Minibinder mutants against a bacterial fibronectin type-III domain-containing protein

The target was a fibronectin type-III domain-containing protein from bacteria.

Target sequence: MALTLNPASSSSATLSWVANTERDLAGYRVYRATSSGNYGAPIATIQGNITQYIASGLQFGTTYFFVVTAFDIAGNESTYSNEVSKSIF

Starting binder sequence: SDERNQKLQAKFNKEAQKYVAEKRAVLKAKSDKEADKLEAKIDKKMEKVNKQILKENTELDAQLAKEEAQ

Modelled complex:
């Protein structure tokens, strides 16, 4: 799944990704970290085939990393998308 | 914060929760024809929701950029 950072304000990160086409798609989860690859609980769970998310209120002086997963109706979650990053200055 | 995202998602929460139930109906359909009909209805609804969310997120980005420039 291809995750993209779009232009946004200096304190936000606008994420978009390619829509999942599986018949049993239930939604997506968005993850954020301050260290590459070290993700905890998702910052958002999106129900439905919605393919955009804004992470706002990001702290100046911090670098954030993001990935997205898809999950199905049975609750199975995909592997992570590609990782994108944004430093807040 | 994610507060605007949460408010936007809450605005469409009824539609989002209904999405999972509707997808289950597609999987339980007795024929491919019935499944296709149900899924097309869901897809049209989600297209409308996605367009509105894109519009509101674009407006939010512009507003935040103005506030940060001040």
């Amino acid at each position: 799944m291809a995750l993209t950072l779009n232009p946004a304000s200096s304190s936000s990160a606008t994420l978009s990704w390619v829509a999942n086409t599986e018949r049993d798609l239930a939604g997506y989860r968005v993850y954020r970290a301050t260290s590459s690859g070290n993700y905890g609980a998702p910052i958002a769970t999106i129900q439905g085939n919605i393919t955009q998310y804004i992470a706002s209120g990001l702290q100046f002086g911090t670098t954030y990393f993001f990935v997205v997963t898809a999950f199905d109706i049975a609750g199975n979650e995909s592997t992570y998308s590609n990782e994108v990053s944004k430093s807040i200055f | 914060s994610d507060e605007r995202n949460q408010k936007l998602q809450a605005k469409f929460n009824k539609e989002a929760q209904k999405y999972v139930a509707e997808k289950r109906a597609v999987l339980k359909a007795k024929s491919d024809k019935e499944a296709d009909k149900l899924e097309a209805k869901i897809d049209k609804k989600m297209e409308k929701v996605n367009k509105q969310i894109l519009k509101e997120n674009t407006e939010l980005d512009a507003q935040l950029a103005k506030e940060e420039a001040q």

Every structure here was a computed model of the binder with its target, and every outcome was predicted from such models rather than measured.

N50G was made in the starting design, which served as the incumbent, or best design so far. Binder Asn50, in helix 2, had hydrogen-bonded to the backbone of target Asn49 and Thr51. The binder bearing N50G was predicted to underperform the incumbent by a wide margin, and it could not be placed reliably on the target. Glycine has no side chain to make those bonds and tends to loosen a helix, so both effects may have contributed.

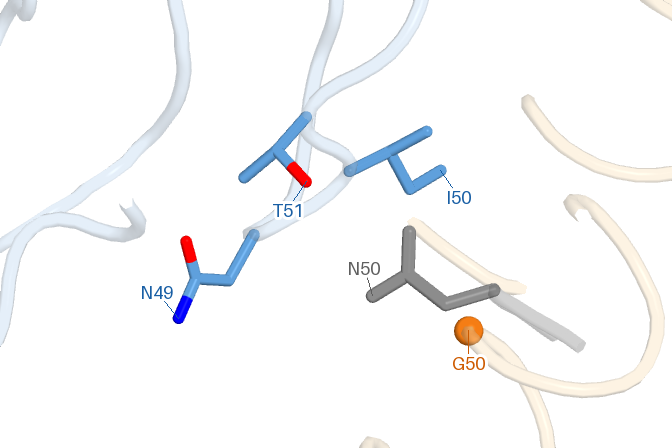
N50G, with the old side chain in gray, the new residue in orange, and target Asn49, Ile50 and Thr51 in blue. These views use one predicted model apiece and draw its polar contacts as dashes; some don't hold up in repeat predictions, and the text doesn't count them.

V26W replaced a helix 1 valine that had rested against target Arg23. The computed affinity of the V26W variant came out far behind the incumbent's. No trustworthy binding mode emerged. The large indole ring may not have fitted where the compact valine had met the arginine.

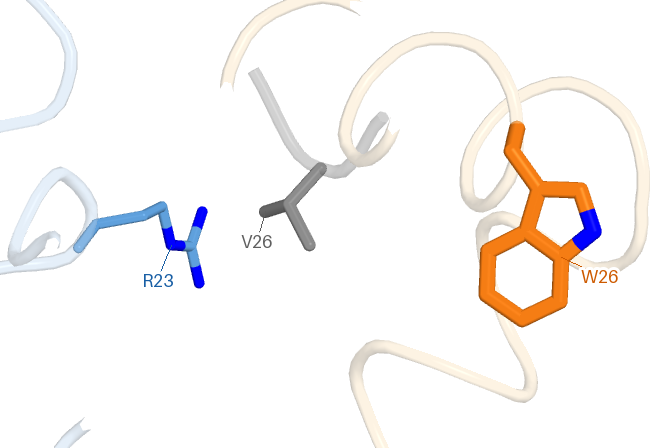
V26W laid onto the earlier design's pose, with target Arg23.

N57D changed a helix 2 asparagine that had lain against target Ile54. After N57D, the binder was expected to bind more loosely, and its position on the target was uncertain. Aspartate is nearly the same size as asparagine, which suggested that the cost lay in putting a negative charge beside a hydrophobic side chain.

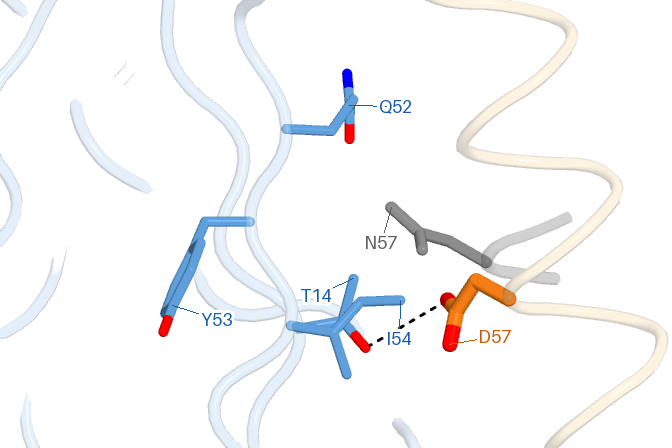
N57D with target Thr14, Gln52, Tyr53 and Ile54.

N50Y put an aromatic ring in place of the helix 2 amide that had bonded to the backbone of target Asn49 and Thr51. Against the target, the N50Y variant was predicted to perform worse than the incumbent. Its modelled complex was unreliable. Tyrosine can form hydrogen bonds, but its hydroxyl probably lay too far from the helix to stand in for the short amide.

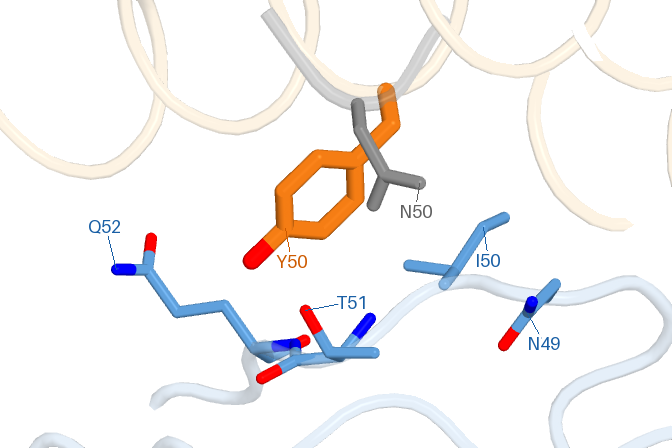
N50Y laid onto the earlier design's pose, with target Asn49, Ile50, Thr51 and Gln52.

L64Y altered a leucine late in helix 2 that had only grazed target Ser9, Ser12 and Ser56. The binder bearing L64Y performed like the incumbent in the predictions. Tyr64 lay against target Ser12, Ile54 and Ser56 and hydrogen-bonded to Ser56. The added contacts brought no evident advantage, and the mutation was not kept.

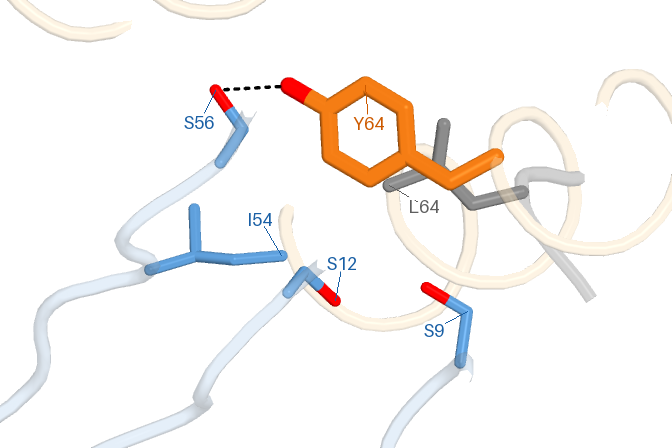
L64Y with target Ser9, Ser12, Ile54 and Ser56.

M46S shortened a helix 2 methionine that had covered Gly48 in a target loop. Set against the incumbent, the predicted affinity of the M46S variant came out behind, and no dependable pose was found. A glycine leaves the target backbone open to a long, flexible side chain, and serine was probably too short and polar to cover it.

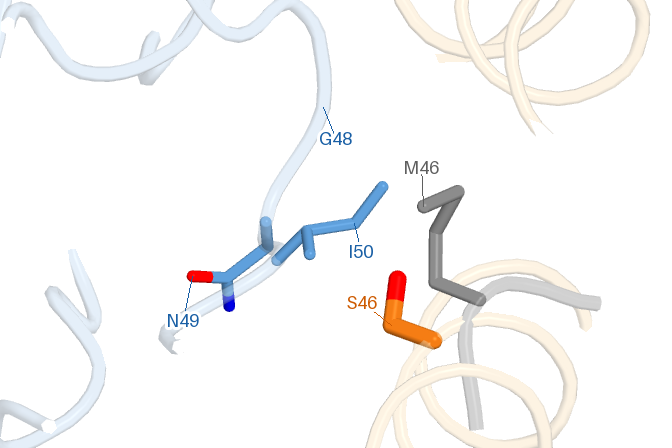
M46S with target Gly48, Asn49 and Ile50.

V26Q placed a polar amide at the helix 1 position where valine had touched target Arg23. After V26Q, the binder was expected to bind far more loosely. The model did not settle on a convincing complex. Since glutamine and tryptophan both fared badly, the position seemed to favor a side chain that was both small and nonpolar.

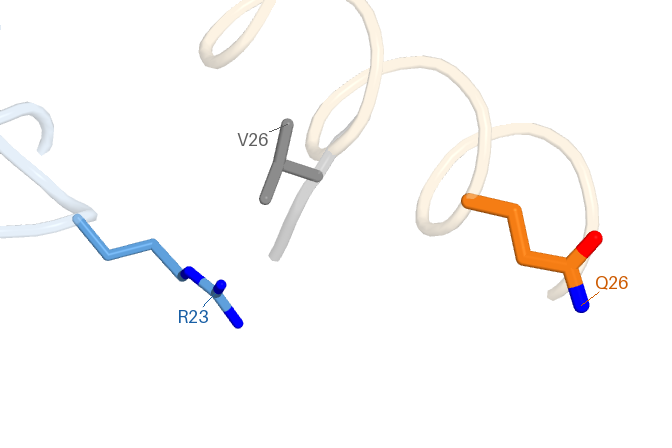
V26Q laid onto the earlier design's pose, with target Arg23.

Y19L removed a helix 1 aromatic ring that had spanned target Ala26, Gly48 and Asn49. Against the target, the Y19L variant was computed to perform worse than the incumbent, and its placement was doubtful. Leucine kept the hydrophobic character but may have lacked the reach and flat face needed to lie across two target loops.

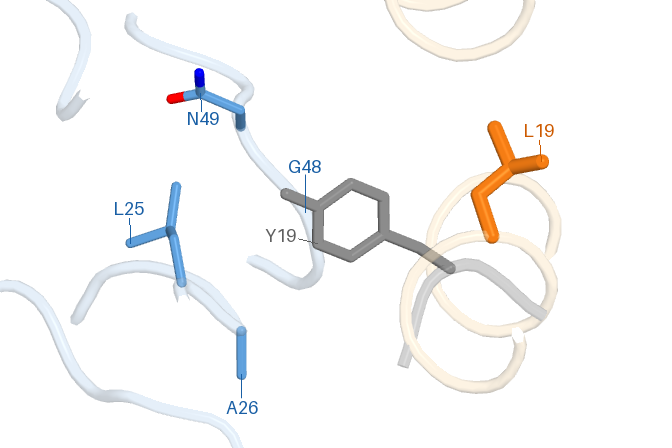
Y19L with target Leu25, Ala26, Gly48 and Asn49.

D2P changed the aspartate at the start of helix 1, which had made only glancing contact with target Ser56. The binder bearing D2P was predicted to underperform the incumbent severely and gave no credible pose. So light a contact did not explain so large a loss. Proline may have redirected the neighboring binder Ser1, whose backbone had hydrogen-bonded to target Ser56.

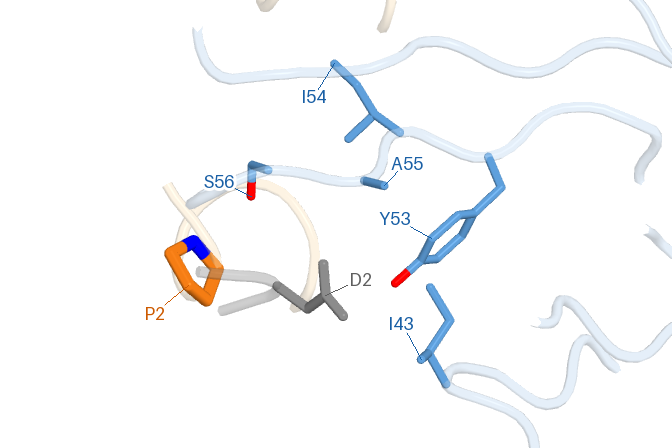
D2P with target Ile43, Tyr53, Ile54, Ala55 and Ser56.

M46L exchanged the helix 2 methionine over target Gly48 for a branched residue of similar size. The modelled affinity of the M46L variant came out behind the incumbent's, with no well-defined binding mode. Hydrophobicity alone was apparently not enough, and the slender, flexible shape of methionine probably mattered too.

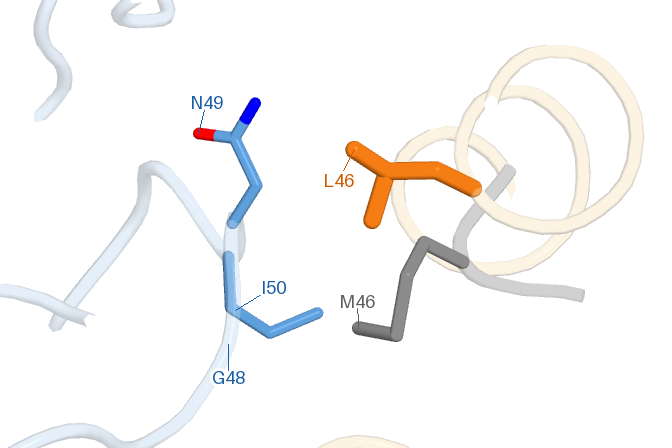
M46L with target Gly48, Asn49 and Ile50.

R24K replaced a helix 1 arginine that had leaned on target Ile73. After R24K, the binder was expected to bind about as before. Lys24 met the same isoleucine, suggesting that the aliphatic stretch of either basic side chain could serve. The binder kept Arg24.

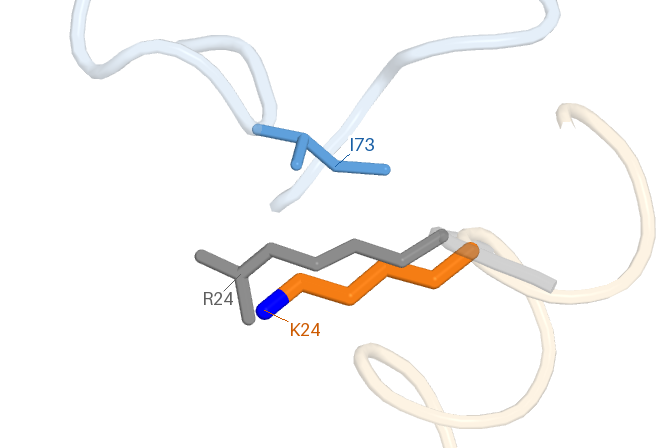
R24K with target Ile73.

E39W changed a helix 2 glutamate that had lain along target Arg23 and formed a salt bridge with it. Against the target, the E39W variant was predicted to perform far worse than the incumbent. Its pose was too uncertain for contacts to be read. Tryptophan can stack on arginine, but here the rigid ring may have been too bulky for the space.

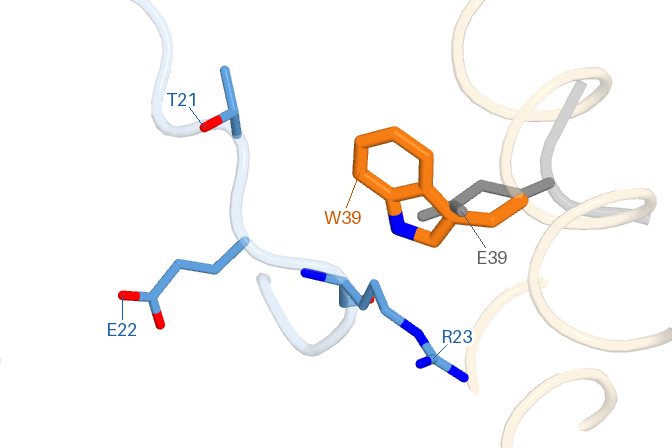
E39W with target Thr21, Glu22 and Arg23.

E39L put leucine in place of the same glutamate, the salt-bridge partner of target Arg23. The binder bearing E39L was predicted to outperform the incumbent by a wide margin and became the new incumbent. Leu39 gave up the salt bridge but stayed against Arg23. Elsewhere, binder Asn5 gained a hydrogen bond to target Ser56, and binder Gln9 met target Tyr53 and bonded to the backbone of Ile54. Binder Tyr19 lost touch with target Ala26 and Gly48, and binder Lys23 lost its packing against target Arg23. Leucine favors helices and may have suited the aliphatic part of the arginine, whose charge already had a partner in binder Asp36. The distant changes suggested that the whole binder had also shifted a little.

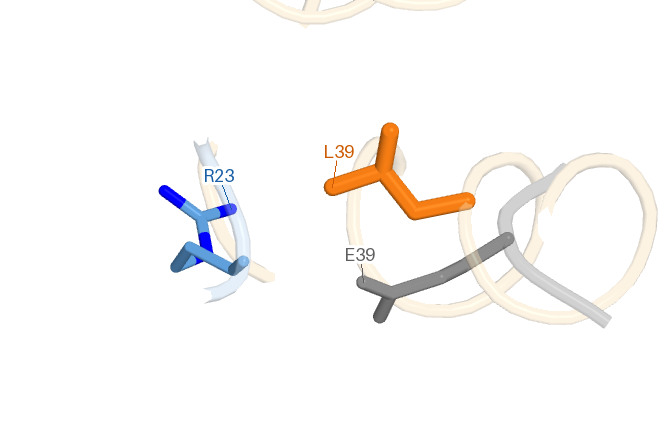
E39L with target Arg23.

Q17D, made on the E39L background, changed a helix 1 glutamine that had touched target Gln47. The predicted affinity of the Q17D variant came out far behind the incumbent's, and the mutant could not be positioned with any certainty. Aspartate is short, charged and poorly suited to the middle of a helix, so it may have both lost the contact and weakened helix 1.

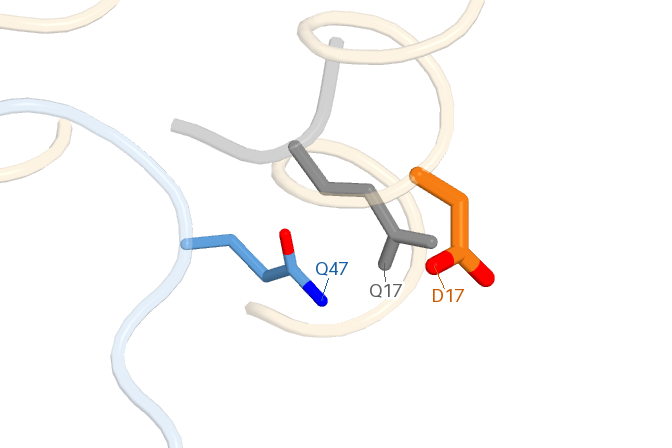
Q17D with target Gln47.

N5I replaced a helix 1 asparagine that had contacted target Ile54 and hydrogen-bonded to its backbone and to target Ser56. After N5I, the binder was expected to bind tighter, and E39L+N5I became the incumbent. Ile5 sat against target Ile54 and Ser56 without those hydrogen bonds. Binder Gln9 gained packing against target Ile54 and binder Met46 against target Ile50, while binder Glu68 lost its hydrogen bonding to target Ser11. Covering the target's isoleucine with a nonpolar side chain was probably worth more than polar bonds that competed with water.

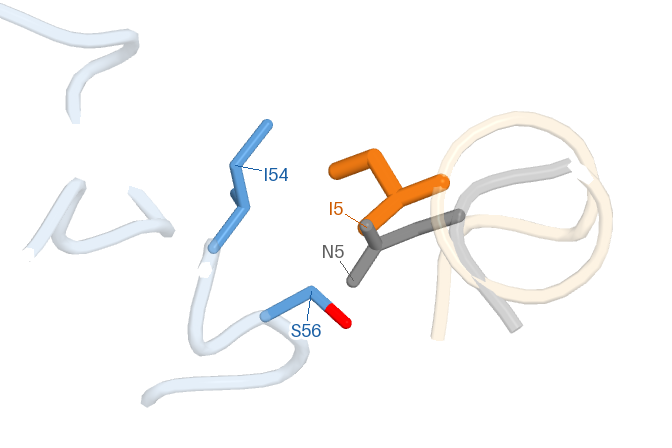
N5I with target Ile54 and Ser56.

I53V trimmed a helix 2 isoleucine that had pressed against target Ile50. Against the target, the I53V variant was computed to perform better than the incumbent, so E39L+N5I+I53V was carried forward. Val53 touched the same target residue, and the contacts did not explain the gain. The smaller side chain may have let helix 2 sit more comfortably against the loop.

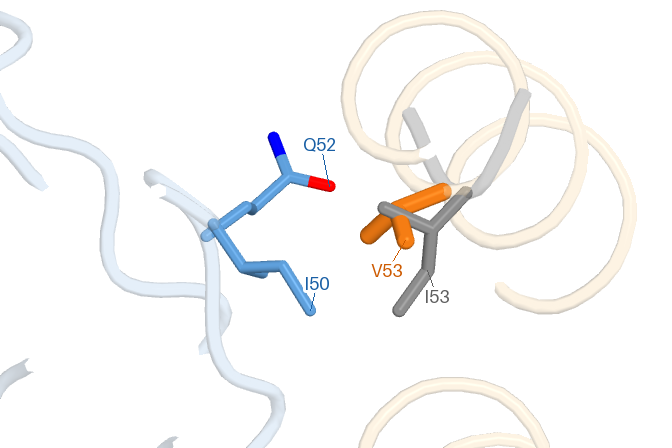
I53V with target Ile50 and Gln52.

N50V replaced the helix 2 asparagine that, in this incumbent, had touched target Ile50 and Thr51 and hydrogen-bonded to both the backbone and side chain of Thr51. The binder bearing N50V was predicted to underperform the incumbent greatly. Val50 retained only the contact with target Ile50. Binder Asn13 and Gln17 lost their hold on target Gln47, while binder Tyr19, Lys23 and Glu68 picked up contacts with target Gly48, Asp24 and Ser11, respectively. Together with the glycine and tyrosine mutants, this pointed to a need for a short amide able to bond to the loop backbone.

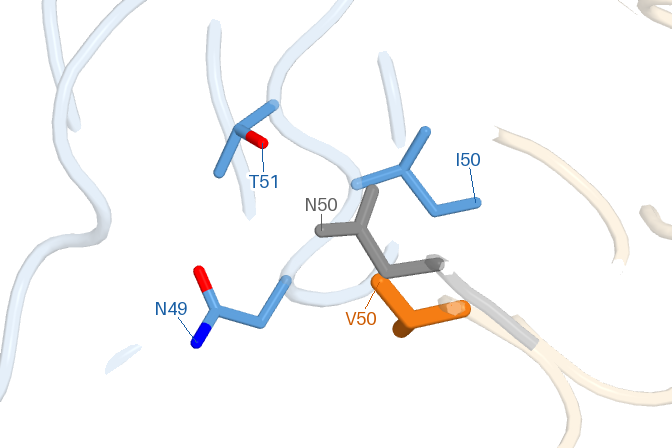
N50V with target Asn49, Ile50 and Thr51.

Q17Y put an aromatic ring at the helix 1 position where glutamine had met target Gln47. Set against the incumbent, the computed affinity of the Q17Y variant came out about even. Tyr17 preserved the contact, so the position appeared to accept a neutral side chain with enough reach, though it had not accepted aspartate. The binder kept Gln17.

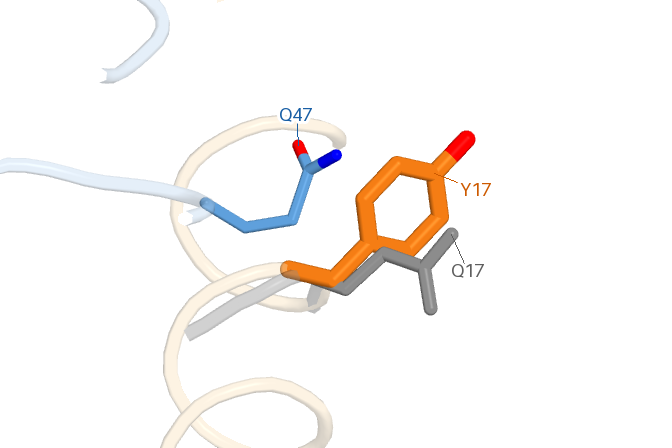
Q17Y with target Gln47.

M46H changed the helix 2 methionine, which by then lay across target Gly48, Asn49 and Ile50. After M46H, the binder was expected to bind more loosely. His46 touched the same residues and added a hydrogen bond to the backbone of target Asn49. Binder Tyr19 and Lys23 gained contacts with target Gly48 and Asp24, respectively, but binder Asn13 and Gln17 came away from target Gln47. The stiffer, more polar ring may have followed the loop less well than methionine and displaced helix 1. The mutation was dropped.

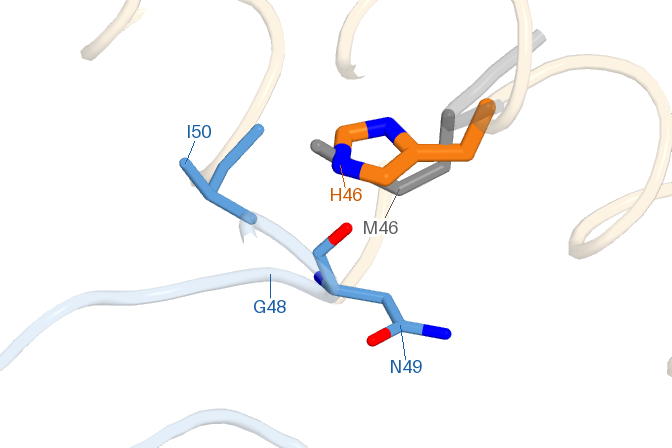
M46H with target Gly48, Asn49 and Ile50.

The best design overall was E39L+N5I+I53V. It was predicted to bind far better than the starting design, and its interface was modelled with confidence.

Final binder sequence: SDERIQKLQAKFNKEAQKYVAEKRAVLKAKSDKEADKLLAKIDKKMEKVNKQVLKENTELDAQLAKEEAQ

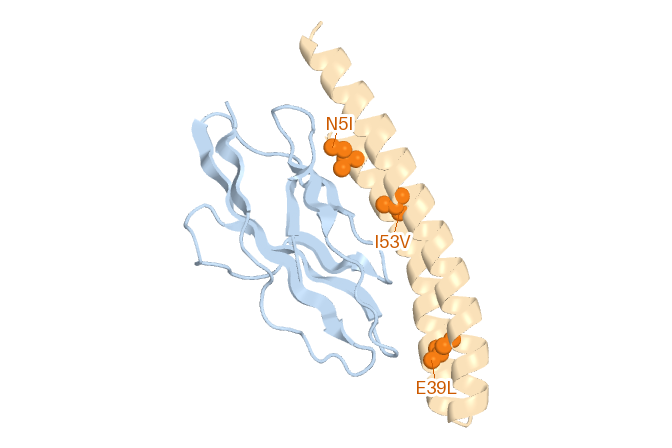
The final complex, with the target in pale blue, the binder in pale orange and the side chains changed by E39L+N5I+I53V as orange spheres.

Overall, the predictions favored modestly sized nonpolar side chains against target Arg23, Ile50 and Ile54, combined with hydrogen bonds to the target's backbone. At target Arg23, they favored leucine at binder position 39, with binder Asp32 and Asp36 supplying the salt bridges, and a small valine at position 26. The target loop from Gly48 to Thr51 was best served by the binder's flexible Met46, hydrogen-bonding Asn50 and compact Val53. Around target Ile54, the preferred binder residues were a hydrophobic Ile5 and a neutral Asn57, with Gln9 bonding to the strand backbone. Binder Asn13, Ala16 and Gln17 held target Gln47, while binder Asp61 and Glu68, neither of them varied, bonded to target Thr14 and Ser10.

The predictions tolerated lysine at binder position 24 and tyrosine at 17 or 64, without gain. They disfavored tryptophan at 26 or 39, glutamine at 26, aspartate at 17 or 57, proline at 2, leucine in place of Tyr19, and every replacement tried for Met46 or Asn50. An extra hydrogen bond or salt bridge was not in itself a sign of better predicted binding, and the fit of each side chain to its patch of the target appeared to matter more.